Scientist: Our target is a protein from Acidobacteriota containing the N-terminal domain of the thiol:disulfide interchange protein DsbD. The site is made mostly of loops, and the binder is a 121-residue nanobody.

The target sequence: MCWRAGVRVSSFARHWLAALACGAGLLAQTAGVVTVAPPPKLTARRGAEAEAKVRVQLRDGYHVNSNTPSEDYLIPLRLTWSGGPLEVAGIVYPKPVLEKYSFSPQPISVFTGDFDIVTRFRTPANAPGGPAILAGKLRYQACNHNSCLPPKTVEFRLSVSVQ

The starting nanobody: EVQLVESGGGVVQPGGSLRLSCAASGFSLSGSSLYWYRQAAGIERELIARIHTKGRITYVDSVKGRFTISRDNSENTMYLQMNSLRAEDTGLYYCAAVAVNLIWINLVLYWGQGTLVTVSS

In silico complex, binder last:
């Protein structure tokens, strides 16, 4: 499909065109349907909790499974954190919507459009002060109205000032 | 050609039993998400029982304890054993499957044609 040429080229050149045309365009179309906006720097006070909002942006025509899909073959949206001195106290996803698609006999639980995921962090009283970086990973499965893409992960960073 | 074909419907007295079969061809029921629905006259289809892709089984409350869903992978056939039948169980019974392959990009929903169950004296 991606390498089909509509114009006949000379016999000694056509083999090269077919091979080269296949790689770049198709891969670019399947990448990056979900992006995460860079989160603002978080001020975290030792011994206290703070919240960070992660803005998730979907390409038009796509949805992601919610964090609680009702079908075991659908991959849930999942935000995880690692690194840094902050501890995760909880993660709050938005309220999902139920939508019916041709590939499922039951409505499925999804997020559409742009939305926020909120993490509550707890900073230990003995945490070192100063700058820190937390690594965030958002695992998702995006689908349009007819089919689902393989799951992917967006990696991003949260800058923290421990005070 | 992919098909789901139900059989085993018929007329039965209240308190009686029937066993419905759903034979699949053209794909494997193993690893699929499997469903039984029923439709009474003038009402939308209602899910009554299912086997999840990992094998967990769930029922709606109205049939729990009376109906049993099962799968025989060697026959590529799903069953619905219906006991203690009531007049309210009268309807057209459909099997359905979502075929899930090893990659998630081909989720396909298949329906059977339906088999009629009538519970009357």
């Amino acid at each position: 499909m991606c390498w089909r040429a509509g114009v006949r080229v000379s016999s000694f050149a056509r083999h090269w065109l077919a091979a080269l045309a296949c790689g770049a365009g198709l891969l670019a179309q399947t990448a990056g349907v979900v992006t995460v906006a860079p989160p603002p720097k978080l001020t975290a006070r030792r011994g206290a909790e703070a919240e960070a909002k992660v803005r998730v942006q979907l390409r038009d025509g796509y949805h992601v499974n919610s964090n609680t899909p009702s079908e075991d073959y659908l991959i849930p949206l999942r935000l995880t954190w690692s690194g840094g001195p902050l501890e995760v106290a909880g993660i709050v996803y938005p309220k999902p919507v139920l939508e019916k698609y041709s590939f499922s006999p039951q409505p499925i639980s999804v997020f559409t459009g742009d939305f926020d995921i909120v993490t509550r962090f707890r900073t230990p009283a003995n945490a070192p002060g100063g700058p820190a970086i937390l690594a965030g990973k958002l695992r998702y499965q995006a689908c349009n109205h007819n089919s689902c893409l393989p799951p992917k992960t967006v990696e991003f960073r949260l800058s923290v000032s421990v005070q | 050609e992919v098909q789901l074909v139900e059989s085993g419907g018929g007329v039965v007295q209240p308190g009686g039993s029937l066993r419905l079969s759903c034979a699949a061809s053209g794909f494997s029921l193993s690893g699929s998400s499997l469903y039984w629905y029923r439709q009474a006259a003038g009402i939308e289809r209602e899910l009554i029982a299912r086997i999840h892709t990992k094998g967990r089984i769930t029922y709606v409350d109205s049939v729990k304890g009376r109906f049993t869903i099962s799968r025989d992978n060697s026959e590529n056939t799903m069953y619905l054993q219906m006991n203690s039948l009531r007049a309210e169980d009268t309807g057209l019974y459909y099997c359905a499957a979502v075929a899930v392959n090893l990659i998630w990009i081909n989720l396909v929903l298949y329906w059977g044609q339906g088999t009629l169950v009538t519970v009357s004296s």

Colleague: The site includes the target stretches S70 to L74, S102 to Q106 and S147 to P150. Numbering runs sequentially along each chain, with no antibody scheme. All the structures and binding effects we discuss are computed predictions, not measurements.

Scientist: The first round is K54N, in the binder's CDR2. I'd guess it impairs recognition of the target. True?

Colleague: Not true; predicted recognition stays steady. K54 hydrogen-bonds to target D72 through its backbone, whereas N54 only grazes that residue. Losing the bond appears to cost little, and the starting design remains the parent, the best so far on which each round builds.

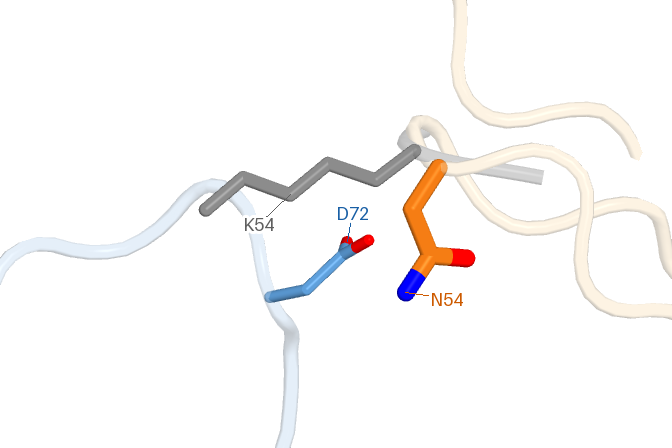
K54N beside target D72, with the old side chain gray, the new one orange and target residues blue. Dashes in these pictures mark polar contacts in a single prediction; the text counts only contacts that most of the models share.

Scientist: Would T53L, next door, strengthen the binder's grip?

Colleague: Yes, it strengthens predicted binding. Leucine gives up threonine's side-chain hydrogen bond to target D72, but keeps the backbone bond and still rests against target Y73. A larger nonpolar side chain may suit that ring better. Elsewhere, binder W111 gains contact with target P105, while binder L107 loses target C148. T53L is carried forward.

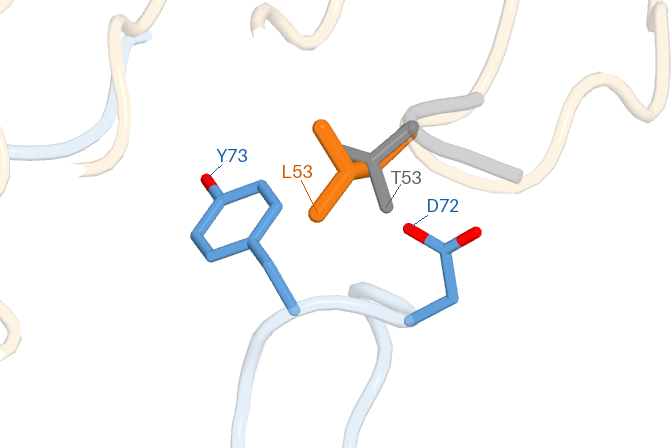
T53L with target D72 and Y73.

Scientist: Suppose L109I were introduced into CDR3. What would happen to binding?

Colleague: It would be expected to weaken. L109 lies against target P105, but the isoleucine cannot be placed reliably, so its contacts offer no explanation. Branching closer to the backbone might fit less well here. The parent keeps leucine.

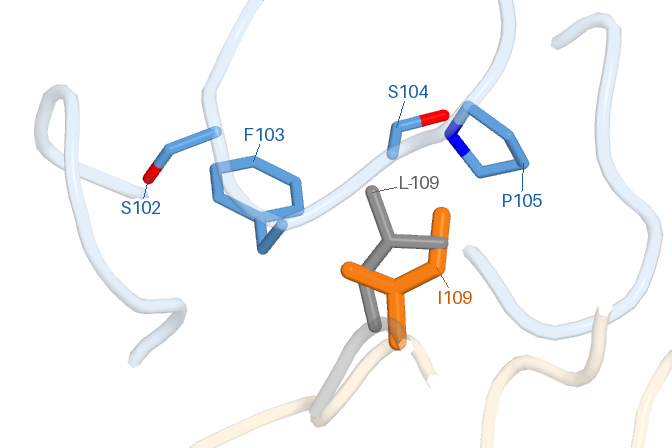
L109I with target S102, F103, S104 and P105.

Scientist: W104Y, also in CDR3, would impair recognition. Is that so?

Colleague: No, modelled recognition is about the same. In the parent, W104 only brushes target C148 and P150, and tyrosine makes similarly faint contact with target P150 and P151. Neither ring seems to contribute much, and the substitution is not kept.

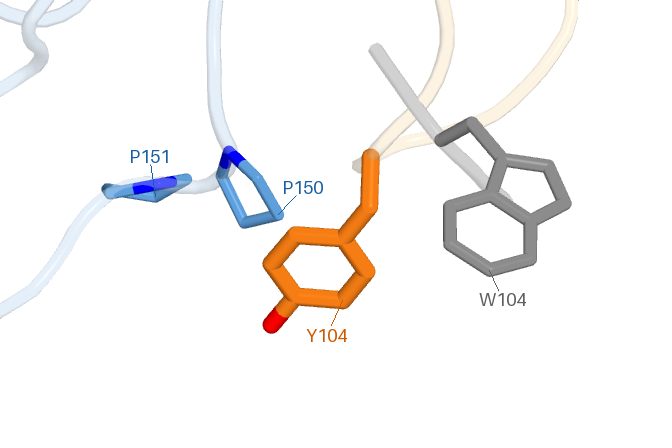
W104Y with target P150 and P151.

Scientist: Would Y35W, in CDR1, tighten the hold on the target?

Colleague: No, predicted binding stays roughly where it was. Y35 hydrogen-bonds to target E71 and sits against target P105. Tryptophan loses that bond but spreads across target E71, P105 and Q106, perhaps an even trade of polar contact for surface. Y35 stays.

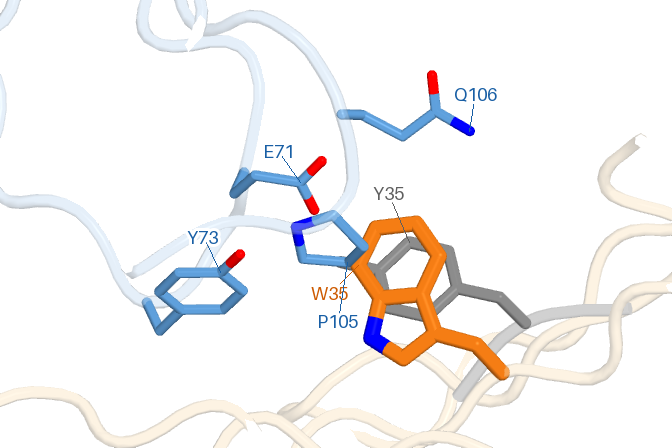
Y35W with target E71, Y73, P105 and Q106.

Scientist: Suppose S33A in CDR1 and W104T in CDR3 come together. What happens?

Colleague: Binding is predicted to improve. A33 meets target Y73 as serine did, while T104 has no stable contact in place of tryptophan's faint ones. Binder L107 gains a backbone-to-backbone hydrogen bond with target C148, and binder N106 and L53 settle against target C148 and D72, respectively.

In exchange, binder Y35 loses its bond to target E71, binder V100 leaves target Y73, and binder L107 leaves target F103. Both substitutions enter the parent, and neither can be credited alone.

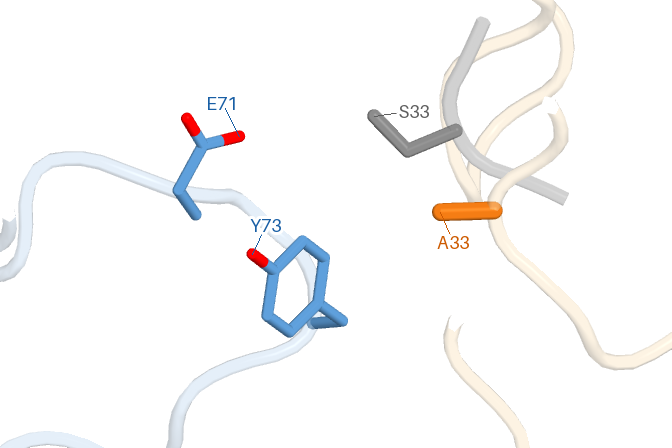
S33A with target E71 and Y73.

Scientist: I'd say I105G, which removes a CDR3 side chain, impairs recognition. True?

Colleague: Not true; computed recognition improves. I105 presses against target P150, which glycine hardly reaches, and binder N106 also loses its contact with target C148. Those losses don't explain the gain, though glycine may let the loop take a more comfortable shape. G105 is carried forward.

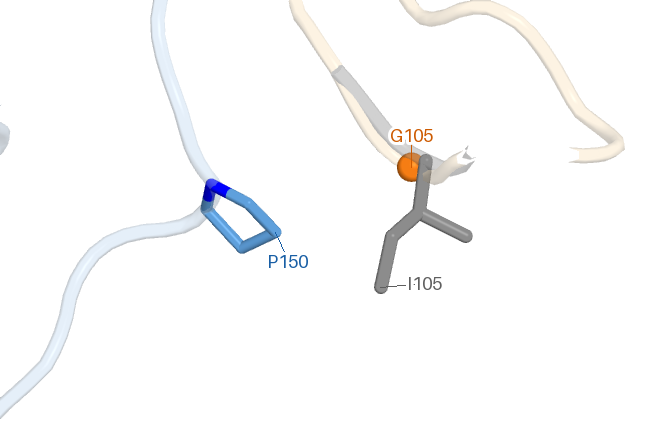
I105G with target P150.

Scientist: Would L109F give CDR3 a stronger grip?

Colleague: No, it weakens the predicted grip. Leucine and phenylalanine both contact target F103 and P105, so the partners alone don't account for it. The bulkier, flat ring may fit that surface less well. L109 stays.

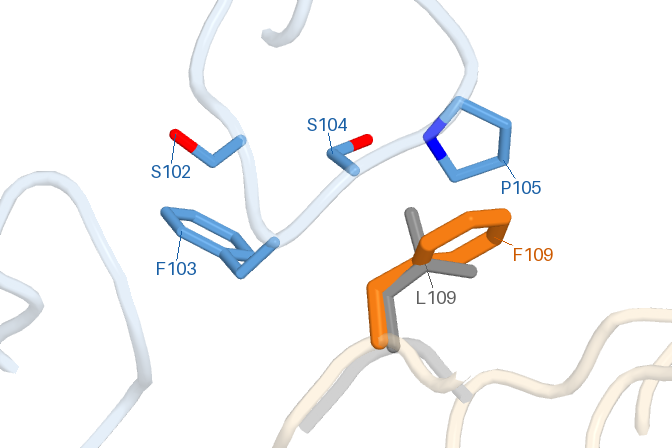
L109F with the target loop from S102 to P105.

Scientist: What would happen if N106E put a negative charge into CDR3?

Colleague: Probably little change, according to the predictions. N106 leans on target L149. Glutamate keeps that contact and also reaches target S147, forming a hydrogen bond. The new bond may only repay the cost of drawing a charged group partly out of water. The parent is unchanged.

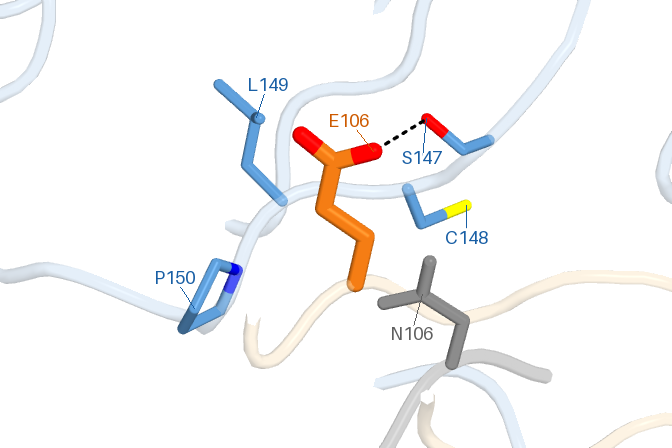
N106E with target S147, C148, L149 and P150.

Scientist: Back in CDR2, K54S would impair recognition. True or false?

Colleague: False; recognition is predicted to hold steady. Serine keeps the backbone bond to target D72 and replaces lysine's packing there with a side-chain hydrogen bond. Taken with K54N, this suggests the positive charge is dispensable, even beside an aspartate. Without a gain, K54 stays.

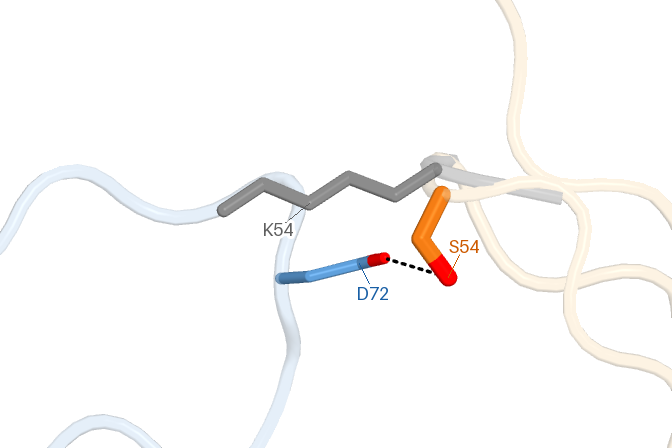
K54S with target D72.

Scientist: Would L107K, in CDR3, strengthen binding?

Colleague: No, predicted binding is far weaker. L107 nestles against target Y73 and C148. Lysine keeps the Y73 contact and the backbone bond with C148, and adds a hydrogen bond to the Y73 backbone, but loses the packing against C148. A charge is probably costly among these largely nonpolar side chains. The parent retains leucine.

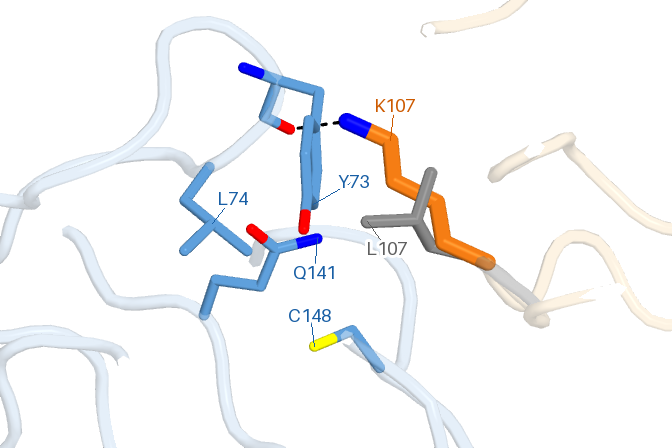
L107K with target Y73, L74, Q141 and C148.

Scientist: Suppose CDR2 takes both H52F and L53I. How does binding respond?

Colleague: It is expected to weaken. H52 only skims target E71 and D72, while phenylalanine makes fuller contact with D72. I53 retains leucine's backbone bond to target D72 and its contacts with D72 and Y73. No lost contact explains the decline, and this round cannot separate the substitutions. Neither is kept.

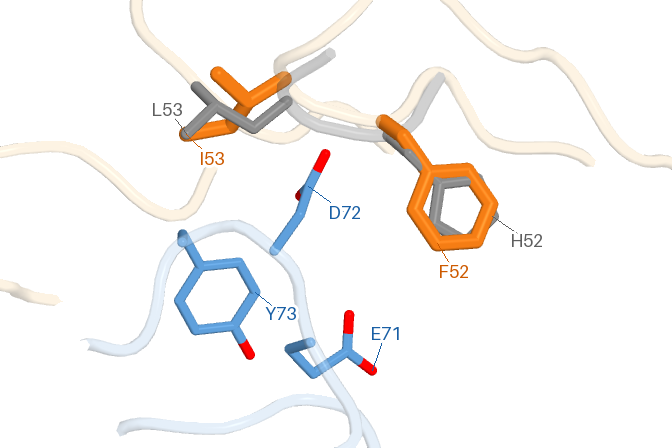
H52F and L53I with target E71, D72 and Y73.

Scientist: My guess is that L109N, in CDR3, impairs recognition. True?

Colleague: True, modelled recognition is impaired. Asparagine still touches target F103 and P105 and adds a hydrogen bond to the backbone of target S102. A polar amide is presumably a poorer partner than leucine for those nonpolar rings, even with the extra bond. L109 stays.

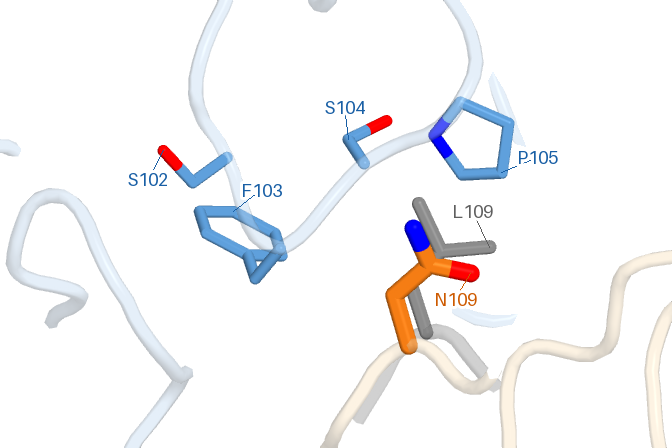
L109N with target S102, F103, S104 and P105.

Scientist: Would Y35H, in CDR1, improve the grip?

Colleague: No, computed binding stays about level. Histidine rests on target P105 as tyrosine does, although binder V98 and L109 lose their contacts with that proline. Since tryptophan is also tolerated, several aromatic rings seem able to serve here. The parent keeps tyrosine.

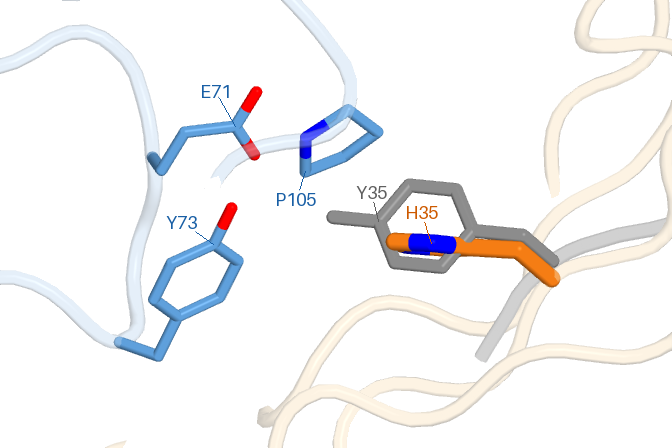
Y35H with target E71, Y73 and P105.

Scientist: Suppose L53I is introduced by itself. What then?

Colleague: Predicted binding weakens. Both isomers make the backbone bond to target D72 and lie against D72 and Y73, so the difference may come from finer details of shape. Isoleucine and threonine both branch at the beta carbon, and both fare worse here than leucine. L53 stays, and the effect of H52F alone remains unknown.

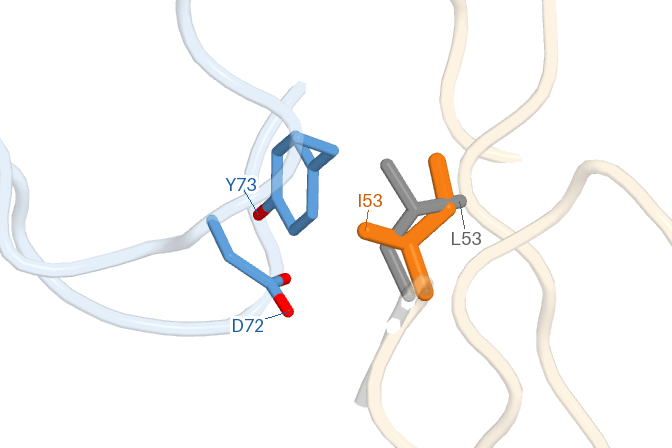
L53I with target D72 and Y73.

Scientist: A99E, in CDR3, would impair recognition. Does that hold?

Colleague: It doesn't; recognition is predicted to improve. Neither alanine nor glutamate makes a lasting target contact, so the effect is probably indirect, perhaps through the shape of the loop. Binder Y35 gains hydrogen bonds to target E71 and Y73, and binder V100 returns to Y73.

Meanwhile, binder L53 and N106 lose their packing against target D72 and L149, respectively, and binder L107 loses its backbone bond with target C148. E99 joins the parent.

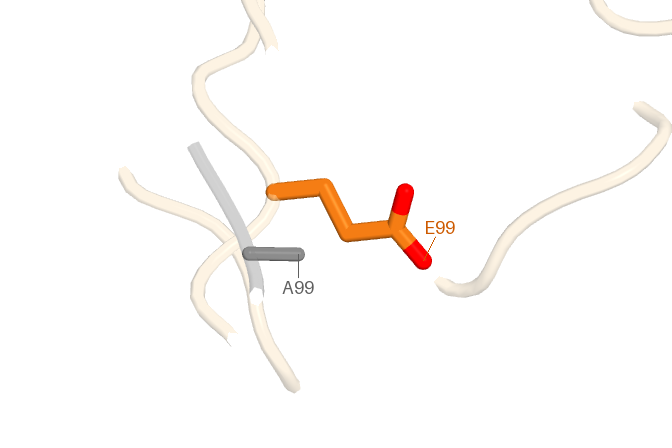
A99E, with no target residue near enough to be drawn.

Scientist: On this parent, would L107K strengthen the grip?

Colleague: No, it weakens the modelled grip. L107 now contacts target Y73, F103 and C148. Lysine keeps those partners, reaches target L74 and hydrogen-bonds to target Q141, on a strand. The additions apparently fail to offset placing a charge in a hydrophobic patch. L107 stays.

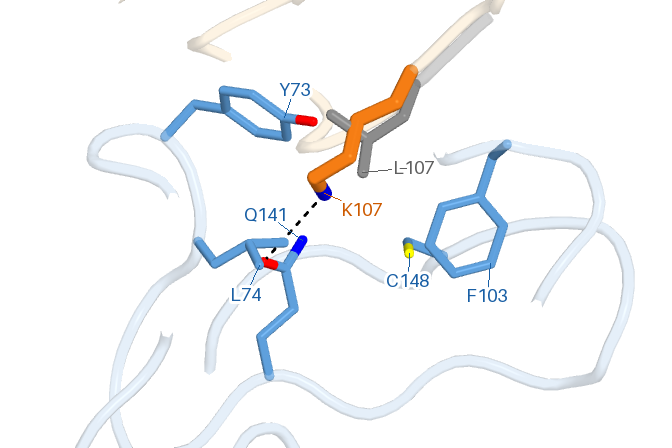
L107K with target Y73, L74, F103, Q141 and C148.

Scientist: And suppose L109F goes into the same parent. What would happen?

Colleague: Binding would be expected to weaken sharply. L109 now lies along target F103, S104 and P105, while phenylalanine has no dependable modelled position. Poor fit is a plausible reason, though there are no contacts to confirm it. Leucine is retained.

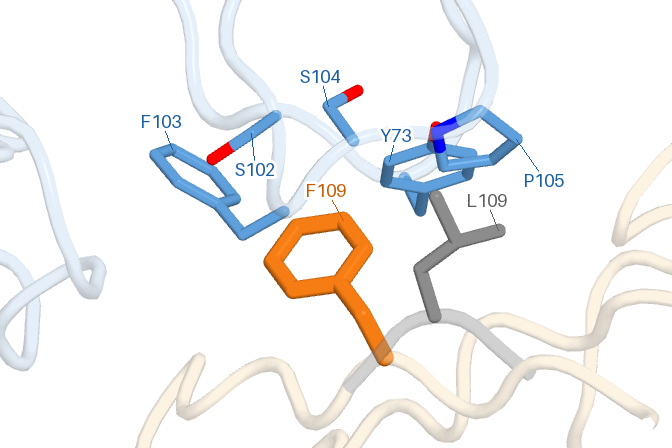
L109F with target Y73 and the loop from S102 to P105.

Scientist: Which variant ranks highest overall?

Colleague: The one carrying S33A, T53L, A99E, W104T and I105G. Its predicted binding is far better than the start's, and its interface is modelled with moderate confidence.

Its sequence: EVQLVESGGGVVQPGGSLRLSCAASGFSLSGSALYWYRQAAGIERELIARIHLKGRITYVDSVKGRFTISRDNSENTMYLQMNSLRAEDTGLYYCAAVEVNLITGNLVLYWGQGTLVTVSS

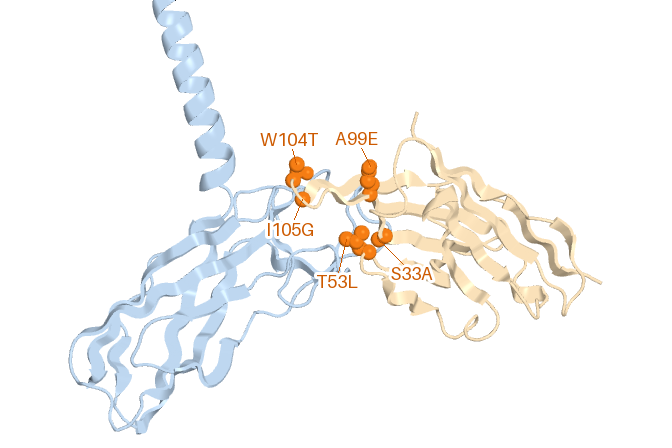
The whole final complex, with the target pale blue, the binder pale orange and side chains that differ from the start as orange spheres.

Scientist: So what does this target want from a binder?

Colleague: The predictions favor well-fitted nonpolar side chains around target Y73, F103 and P105, especially leucines at binder positions 53, 107 and 109. Binder A33, V98 and V100 also meet target Y73, while binder Y35, Y37, V98 and W111 gather around target P105.

Polar contacts complete the modelled interface. Binder R50 forms a salt bridge with target E71, and binder Y37 hydrogen-bonds to target Q106 and the P105 backbone, though neither binder position is varied. The binder's backbone bonds to target D72 at positions 53 and 54, and to target Q141 at position 105.

The predictions also favor glycine at binder position 105, glutamate at 99, and A33 paired with T104. They tolerate other aromatic rings at 35 and the polar alternatives tried at 54 and 106. They argue against beta-branching at 53, lysine at 107, and isoleucine, phenylalanine or asparagine at 109. On this target's nonpolar patches, they favor keeping a leucine that fits over trading it for an extra hydrogen bond.